User: The target is a response regulator from Streptomyces.

Its sequence: MTAPLVPPAVPGGPLRVLICDDNTMLRTALGDVIEAQPDLVLAGSAADAAEAIRLATVERPHVVVLDVRFPGGGPYTAEQILRAVPGARVLAFSAYGDQGPRSEMAAVGVAGYLVKGITNAQLLAEVRALGAQAFRAT

The starting minibinder, 64 residues long: MSEEERRRLEEFGAKAERYAREMADELDRLREKNGGGPFTEEERREIMYAYRYFLENLREFLRR

The predicted pose of the binder on its target:
């Protein structure tokens, strides 16, 4: 049983979001979407599994937006993040037509699954919904 | 134009310029990786997704 070394964010503060995608342009675009929202903050962005797991462990994000085809493995990355930060919520973010990986991501405990190409509003709605569930233990 | 409108226009320009530079850099990287050959279907799809998000972000910025 591993206790966290860093406490989670104070309730009522902004939702902290980690973006994981090896596409630099997409990381920039999604980062801008998140930072334009007064109730959200970008906790970091990662291009591969090792960086993602490290940042999640240190930053303890409420929500991790995770590319399904992420270098190092999307399902592996999600599983490792949830092991290290059980209170976090992982939102799988898949290229259109990647329906096969949905079951695999669900099996490792991701909380949601969205297809790339949705609007900013649709992405933000899901991030907020999952963020409301993060670290709920009282 | 008001000072606030001038500032917002400058912010829009900076954002558009950053997006354009990142797109150009990625296209150059892919051309070099492919030895001047065509992009793969996956590469084209990823470029198109990023482009759509860049455009949506710029459009949203103008509405605010």
């Amino acid at each position: 049983m591993t206790a966290p070394l860093v406490p989670p964010a104070v309730p009522g503060g902004p939702l902290r979001v980690l973006i994981c995608d090896d596409n630099t342009m997409l990381r920039t675009a999604l980062g801008d979407v998140i930072e334009a929202q007064p109730d959200l903050v970008l906790a970091g962005s990662a291009a591969d599994a090792a960086e993602a797991i490290r940042l999640a462990t240190v930053e303890r994000p409420h929500v991790v937006v995770l590319d399904v085809r992420f270098p190092g493995g999307g399902p592996y990355t999600a599983e490792q993040i949830l092991r290290a930060v059980p209170g976090a919520r992982v939102l799988a973010f898949s290229a259109y037509g990647d329906q096969g990986p949905r079951s695999e991501m669900a099996a490792v405990g991701v909380a949601g699954y969205l297809v790339k190409g949705i609007t900013n509003a649709q992405l933000l709605a899901e991030v907020r919904a999952l963020g409301a569930q993060a670290f709920r233990a009282t | 134009m008001s000072e606030e409108e001038r500032r917002r226009l400058e912010e829009f320009g900076a954002k558009a310029e950053r997006y354009a530079r990142e797109m150009a850099d990625e296209l150059d990287r892919l051309r070099e990786k492919n030895g001047g050959g065509p992009f793969t279907e996956e590469e084209r799809r990823e470029i198109m997704y990023a482009y759509r998000y860049f455009l949506e972000n710029l459009r949203e910025f103008l509405r605010r």

Where do they meet?

Advisor: The target's site includes a helix bearing Met25, Leu26, Thr28, Ala29 and Asp32, along with Phe93, Ala95 and the stretch from Lys116 to Asn120. The binder's first helix lies against that target helix, and its second spans the site. All structures and binding effects here are computed rather than measured. Each variant is compared with the parent, the best design so far, and its replacements carry forward only if it does better.

User: Would Ala50 to Phe change how the binder holds the target?

Advisor: Yes, it is predicted to bind more weakly. Ala50, on the binder's second helix, rests against target Met25. With Phe, no reliable bound arrangement emerges, possibly because the ring needs more room than this spot offers.

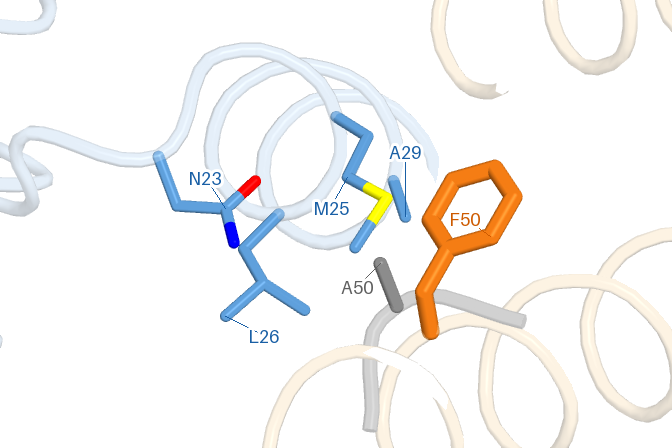
Ala50 to Phe, with the old side chain gray, the new one orange, and target Asn23, Met25, Leu26 and Ala29 blue. These views use one predicted model apiece and draw its polar contacts as dashes; some don't hold up in repeat predictions, and the text doesn't count them.

User: Does it bind better with Glu22 to Gln, Glu42 to Lys and Phe54 to Ser?

Advisor: No, predicted binding is worse. On the binder, Gln22 keeps the hydrogen bond to target Thr28 and Lys42 reaches target Arg69 and Tyr96, but Ser54 only grazes target Met25 and Ala29, which Phe covers. Losing that hydrophobic cover may be the cost, though the replacements are not separated.

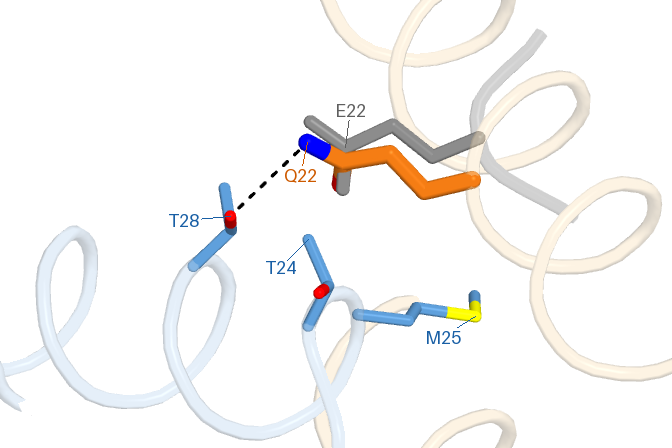
Glu22 to Gln, with target Thr24, Met25 and Thr28.

User: Does Glu46 to Asn disrupt association?

Advisor: No, modelled association is essentially unaffected. Glu46, on the binder's second helix, forms a salt bridge with target Lys116 but sits near the target's negative Asp21. Asn has a backbone hydrogen bond to target Asn23 instead. Removing attraction and repulsion together may even out.

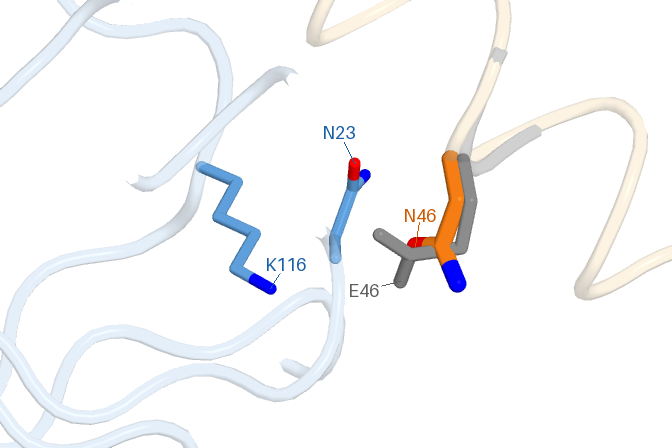
Glu46 to Asn, with target Asn23 and Lys116.

User: How does Glu42 to Trp stack up against the parent?

Advisor: Roughly level in predicted binding. Glu hardly reaches target Arg69, while Trp lies against it and target Ala95. Extra contact at this edge seems to add little.

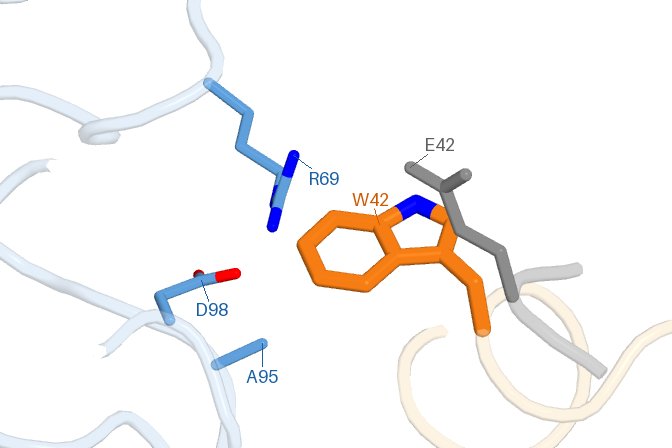
Glu42 to Trp, with target Arg69, Ala95 and Asp98.

User: Is Phe54 to Trp predicted to be an improvement?

Advisor: No, a step backward. The larger ring keeps target Met25 but loses target Ala29, suggesting that shape matters here as well as hydrophobicity.

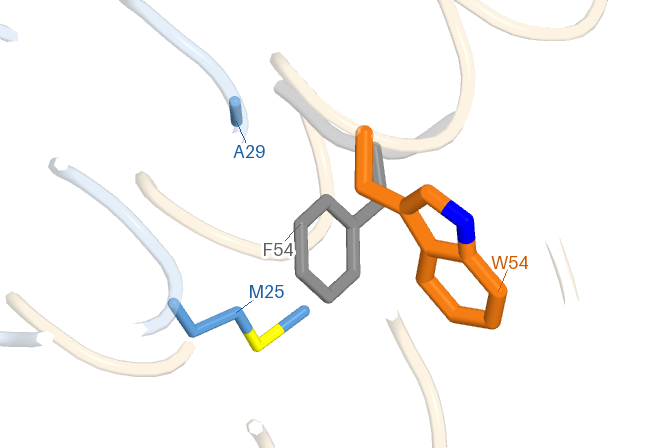
Phe54 to Trp, with target Met25 and Ala29.

User: Would Asn57 to Ile make any difference to binding?

Advisor: Yes, it is predicted to be far weaker. Asn57, on the binder's second helix, hydrogen bonds to target Asn120 and the backbone of target Ala29. Ile's hydrocarbon side chain can do neither, which may be why the binder finds no convincing placement.

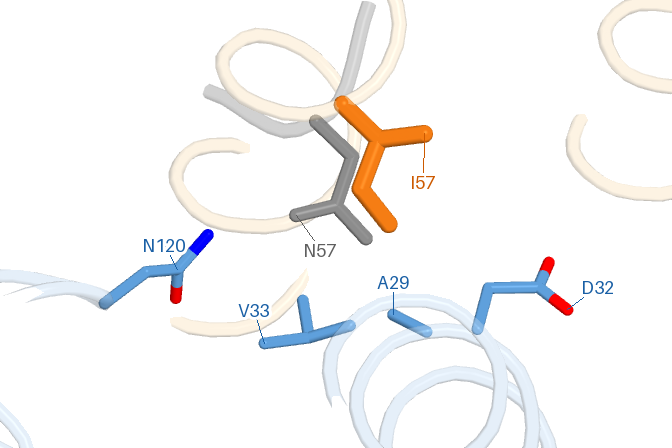
Asn57 to Ile, with target Ala29, Asp32, Val33 and Asn120.

User: Is binding better with Glu60 to Asp?

Advisor: Yes, predicted binding is better, and this variant becomes the parent. Near the end of the binder's second helix, Glu only brushes target Asn120, whereas Asp hydrogen bonds to it. The shorter side chain probably positions the same charged group more suitably.

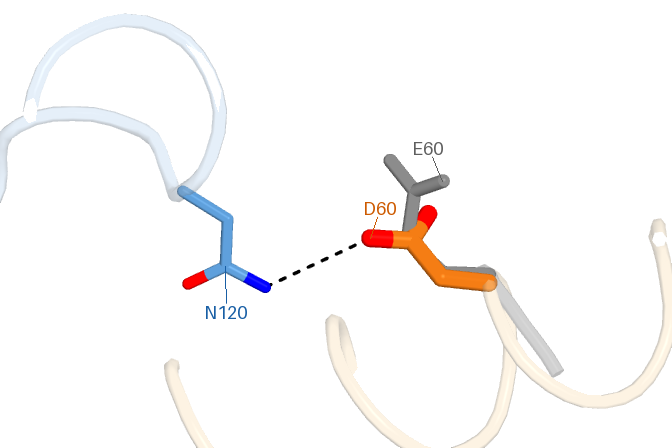
Glu60 to Asp, with target Asn120.

User: Do Lys15 to Glu, Glu46 to Lys and Glu56 to Ile disrupt association?

Advisor: Yes, predicted association is severely disrupted, with no dependable complex. The charge reversals remove the parent's salt bridges to target Asp32 and Lys116, and could repel those residues. Ile also replaces a side chain that hydrogen bonds to the backbone of target Asn120. Any of these could contribute.

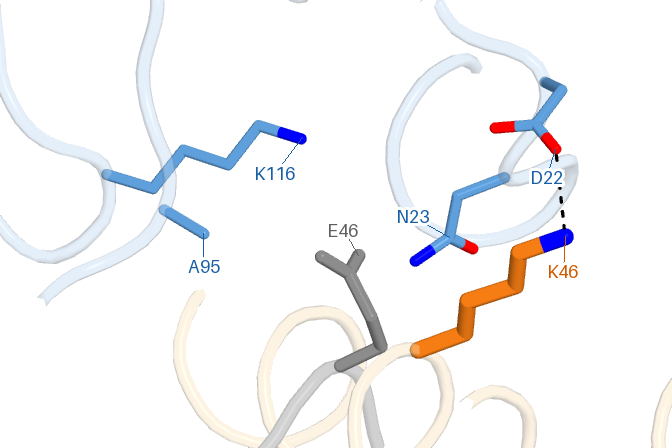
Glu46 to Lys, with target Asp22, Asn23, Ala95 and Lys116.

User: How does a variant with Glu46 to Tyr, Asn57 to Arg and Asp60 to Arg compare?

Advisor: Far behind the parent in predicted binding, and its position on the target is uncertain. The parent's Asn57 and Asp60 both hydrogen bond to target Asn120, and long arginines may not reproduce that geometry. Tyr also gives up the charge pairing with target Lys116, so the cause is unresolved.

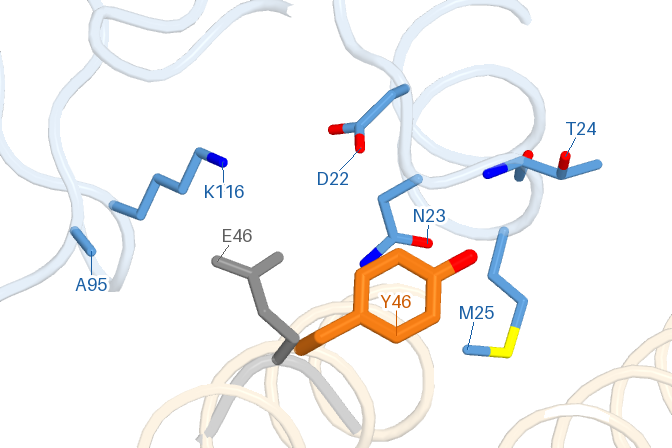
Glu46 to Tyr, laid onto the earlier design's pose, with target Asp22, Asn23, Thr24, Met25, Ala95 and Lys116.

User: Are Glu46 to Tyr, Tyr53 to Trp and Asn57 to Val together expected to improve on the parent?

Advisor: No, they are a large step backward, without a trustworthy bound structure. The parent's Tyr53 sits against target Leu26 and Phe93 and hydrogen bonds to the target backbone at Gly117 and Ile118. Trp lacks that hydroxyl, but Val also removes the amide at binder position 57, so Trp cannot be singled out.

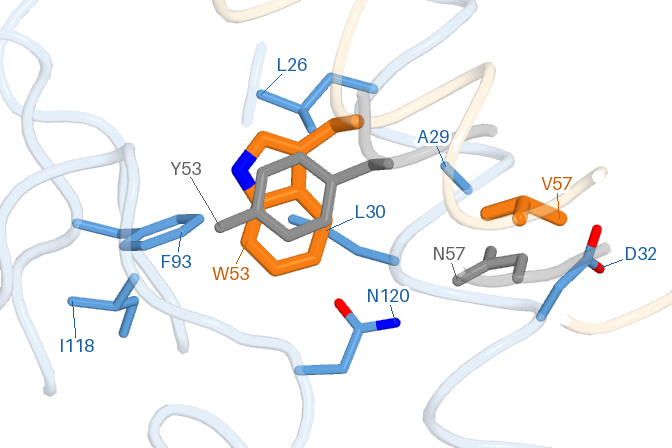
Tyr53 to Trp and Asn57 to Val, with target Leu26, Ala29, Leu30, Asp32, Phe93, Ile118 and Asn120.

User: Would Tyr49 to Ile bind any differently?

Advisor: Yes, more strongly by prediction, so Ile49 carries forward. On the binder's second helix, Tyr contacts target Ala95, Lys116 and Gly117 and hydrogen bonds to the backbone of target Tyr96. Ile keeps Ala95 and Lys116 and adds target Leu26. A compact hydrophobic side chain may fit better, even though binder Glu46 loses its salt bridge and now lies near target Asp22.

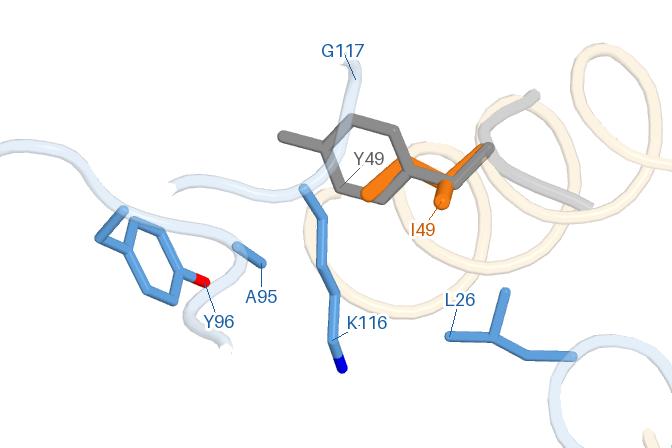
Tyr49 to Ile, with target Leu26, Ala95, Tyr96, Lys116 and Gly117.

User: Does this parent bind better with Ala50 to Phe?

Advisor: No, predicted binding is far worse. Phe reaches beyond target Met25 to Asn23 and Leu26, but binder Ile49 loses Leu26 and binder Glu46 loses its backbone hydrogen bond to Asn23. The ring seems to make contact at its neighbours' expense.

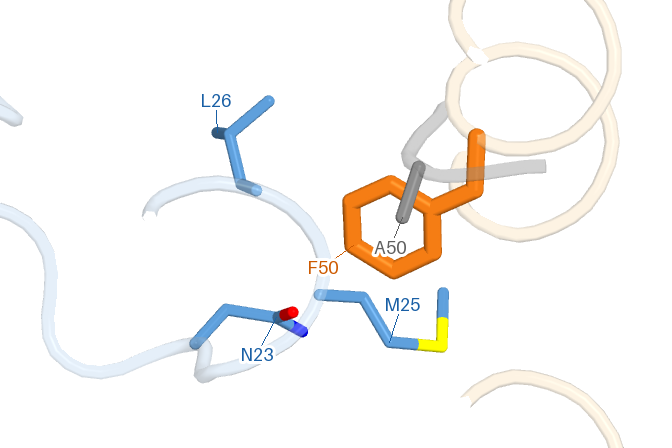
Ala50 to Phe, with target Asn23, Met25 and Leu26.

User: Is association disrupted by Glu26 to Ala, Glu42 to Arg and Asn57 to Gln?

Advisor: Yes, severely in the prediction, which yields no credible complex. The parent's Glu26 leans on target Met25, while its Glu42 scarcely meets the target. Gln retains the amide of binder Asn57 but extends it by a carbon, perhaps spoiling its hydrogen bonds, although that effect is not isolated.

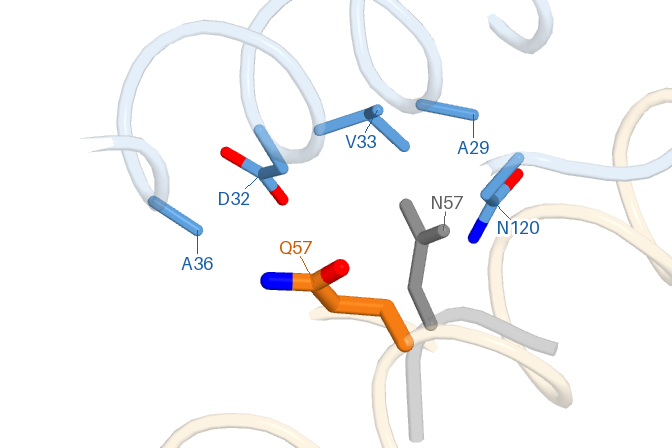
Asn57 to Gln, with target Ala29, Asp32, Val33, Ala36 and Asn120.

User: Where does a variant with Arg18 to Lys, Glu22 to Val and Glu46 to Gln stand against the parent?

Advisor: Ahead in predicted binding, and all three replacements carry forward. On the binder's first helix, Lys18 contacts target Thr28 and forms a salt bridge with target Asp32, both of which Arg only skims. Val22 trades a hydrogen bond to Thr28 for packing against target Thr24 and Met25. On the second helix, Gln46 keeps the backbone hydrogen bond to target Asn23 and removes a negative charge near target Asp21 and Asp22. Each is plausibly helpful, but their shares are unknown.

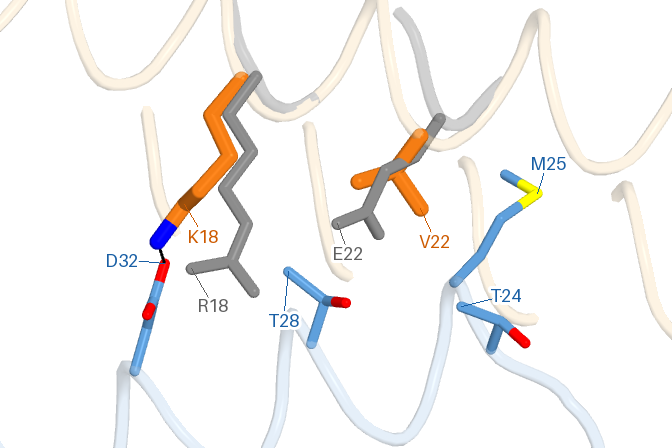
Glu22 to Val and Arg18 to Lys, with target Thr24, Met25, Thr28 and Asp32.

User: Is combining Lys15 to Leu, Ala50 to Phe and Tyr53 to Gln a predicted improvement?

Advisor: No, a large step backward. Leu gives up the salt bridge to target Asp32, and Gln exchanges Tyr's packing and bonds to the target backbone for a hydrogen bond to target Asn120. Phe again meets target Asn23 as binder residue 46 loses its bond there. That resembles the earlier Phe variant, though the other replacements may contribute.

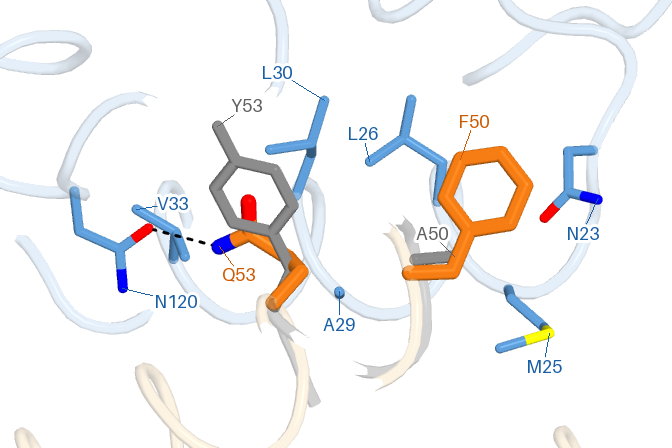
Tyr53 to Gln and Ala50 to Phe, with target Asn23, Met25, Leu26, Ala29, Leu30, Val33 and Asn120.

User: Would Glu56 to Arg alter binding?

Advisor: Yes, it is predicted to weaken. Binder Glu56 lies against target Thr119 and Asn120 and hydrogen bonds to the latter's backbone. Arg bonds to the backbone of target Ile118 instead, and binder Asp60 also loses its bond to Asn120. A looser hold on that residue is a likely explanation.

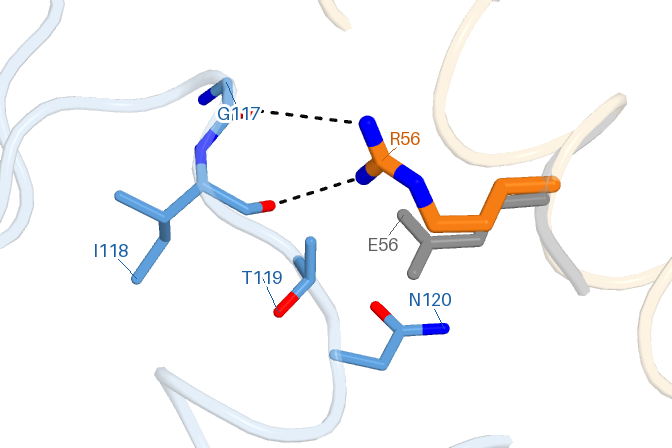
Glu56 to Arg, with target Gly117, Ile118, Thr119 and Asn120.

User: Does Tyr53 to Gln alone give better binding?

Advisor: No, predicted binding is about the same, so Tyr stays. Gln loses target Phe93 and the bonds to the target backbone, but lies against target Leu26, Ala29 and Leu30 and hydrogen bonds to target Asn120. These contacts may compensate, even with binder Lys15 losing its salt bridge.

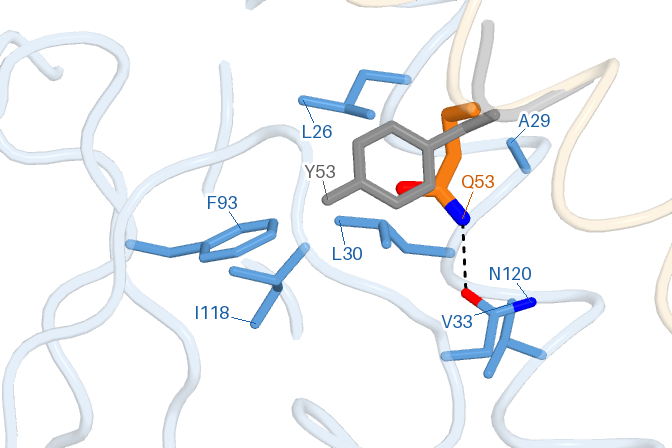
Tyr53 to Gln, with target Leu26, Ala29, Leu30, Val33, Phe93, Ile118 and Asn120.

User: Do Ala50 to Phe, Tyr51 to Leu and Glu56 to Arg disrupt association?

Advisor: Yes, modelled association suffers greatly. Phe presses against target Asn23, Met25 and Leu26, and Arg again shifts to target Ile118. Binder Gln46 and Asp60 lose their hydrogen bonds. Leu gives up only a faint touch on target Met25, so the other two replacements look the likelier causes.

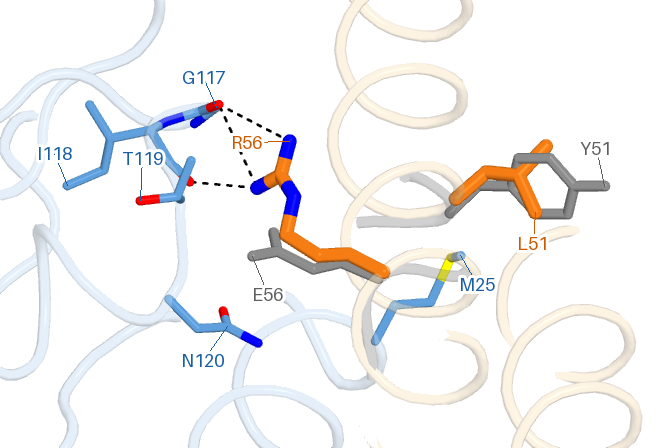
Glu56 to Arg and Tyr51 to Leu, with target Met25, Gly117, Ile118, Thr119 and Asn120.

User: How does Ala50 to Phe by itself stack up against the current parent?

Advisor: Far behind in predicted binding. Ala already touches target Met25 and Leu26. Phe adds target Asn23, but binder Gln46 loses its backbone hydrogen bond there, and a new bond from binder Arg52 to the backbone of target Gly117 does not rescue the variant. Crowding remains the likely reason.

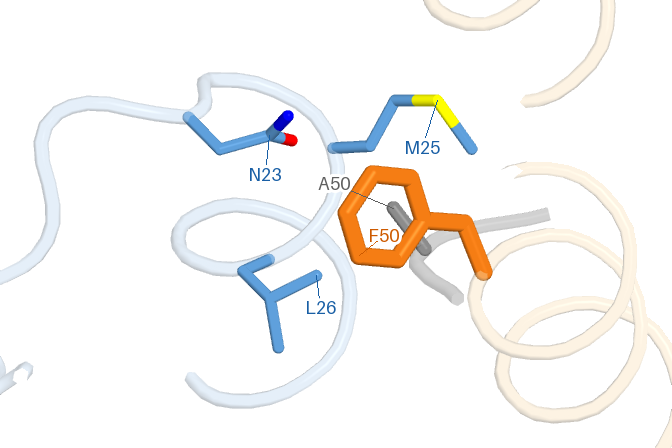
Ala50 to Phe, with target Asn23, Met25 and Leu26.

User: Which design is best overall?

Advisor: The one carrying Arg18 to Lys, Glu22 to Val, Glu46 to Gln, Tyr49 to Ile and Glu60 to Asp. It is predicted to bind far better than the starting design, with a confidently modelled interface.

Its sequence: MSEEERRRLEEFGAKAEKYARVMADELDRLREKNGGGPFTEEERRQIMIAYRYFLENLRDFLRR

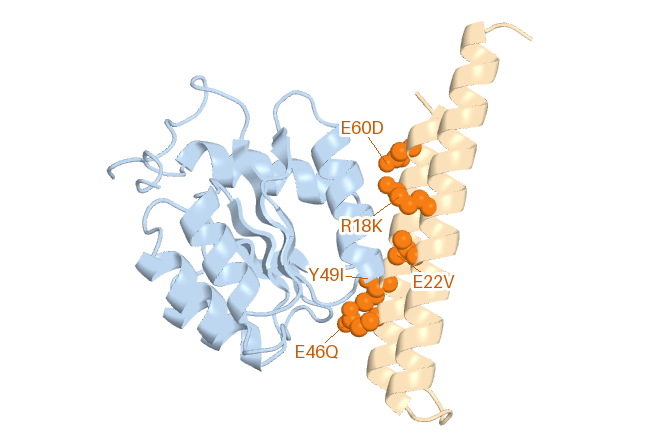
The whole final complex, with the target pale blue, the binder pale orange, and side chains that differ from the start as orange spheres.

User: What does this target want from a binder?

Advisor: The predictions favor well-placed polar groups around target Asn120, supplied by binder Glu56, Asn57 and Asp60. Across the hydrophobic middle of the site, they favor compact Ile49, small Ala50 and Phe54 on the binder. Binder position 53 accepts Tyr or Gln, each combining contact with target Leu26 and hydrogen bonding.

On the binder's first helix, the favored design offers Lys15, Lys18 and Tyr19 to target Asp32, and hydrophobic Val22 and Met23 to target Met25. It also has neutral Gln46 in place of an acid near target Asp21 and Asp22. The benefit of Lys18, Val22 and Gln46 is supported only as a set.

The predictions argue most strongly against a bulky ring at binder position 50 and against replacing Asn57. They also disfavor Trp at 54 and Arg at 56, where larger side chains cost contacts the binder already has.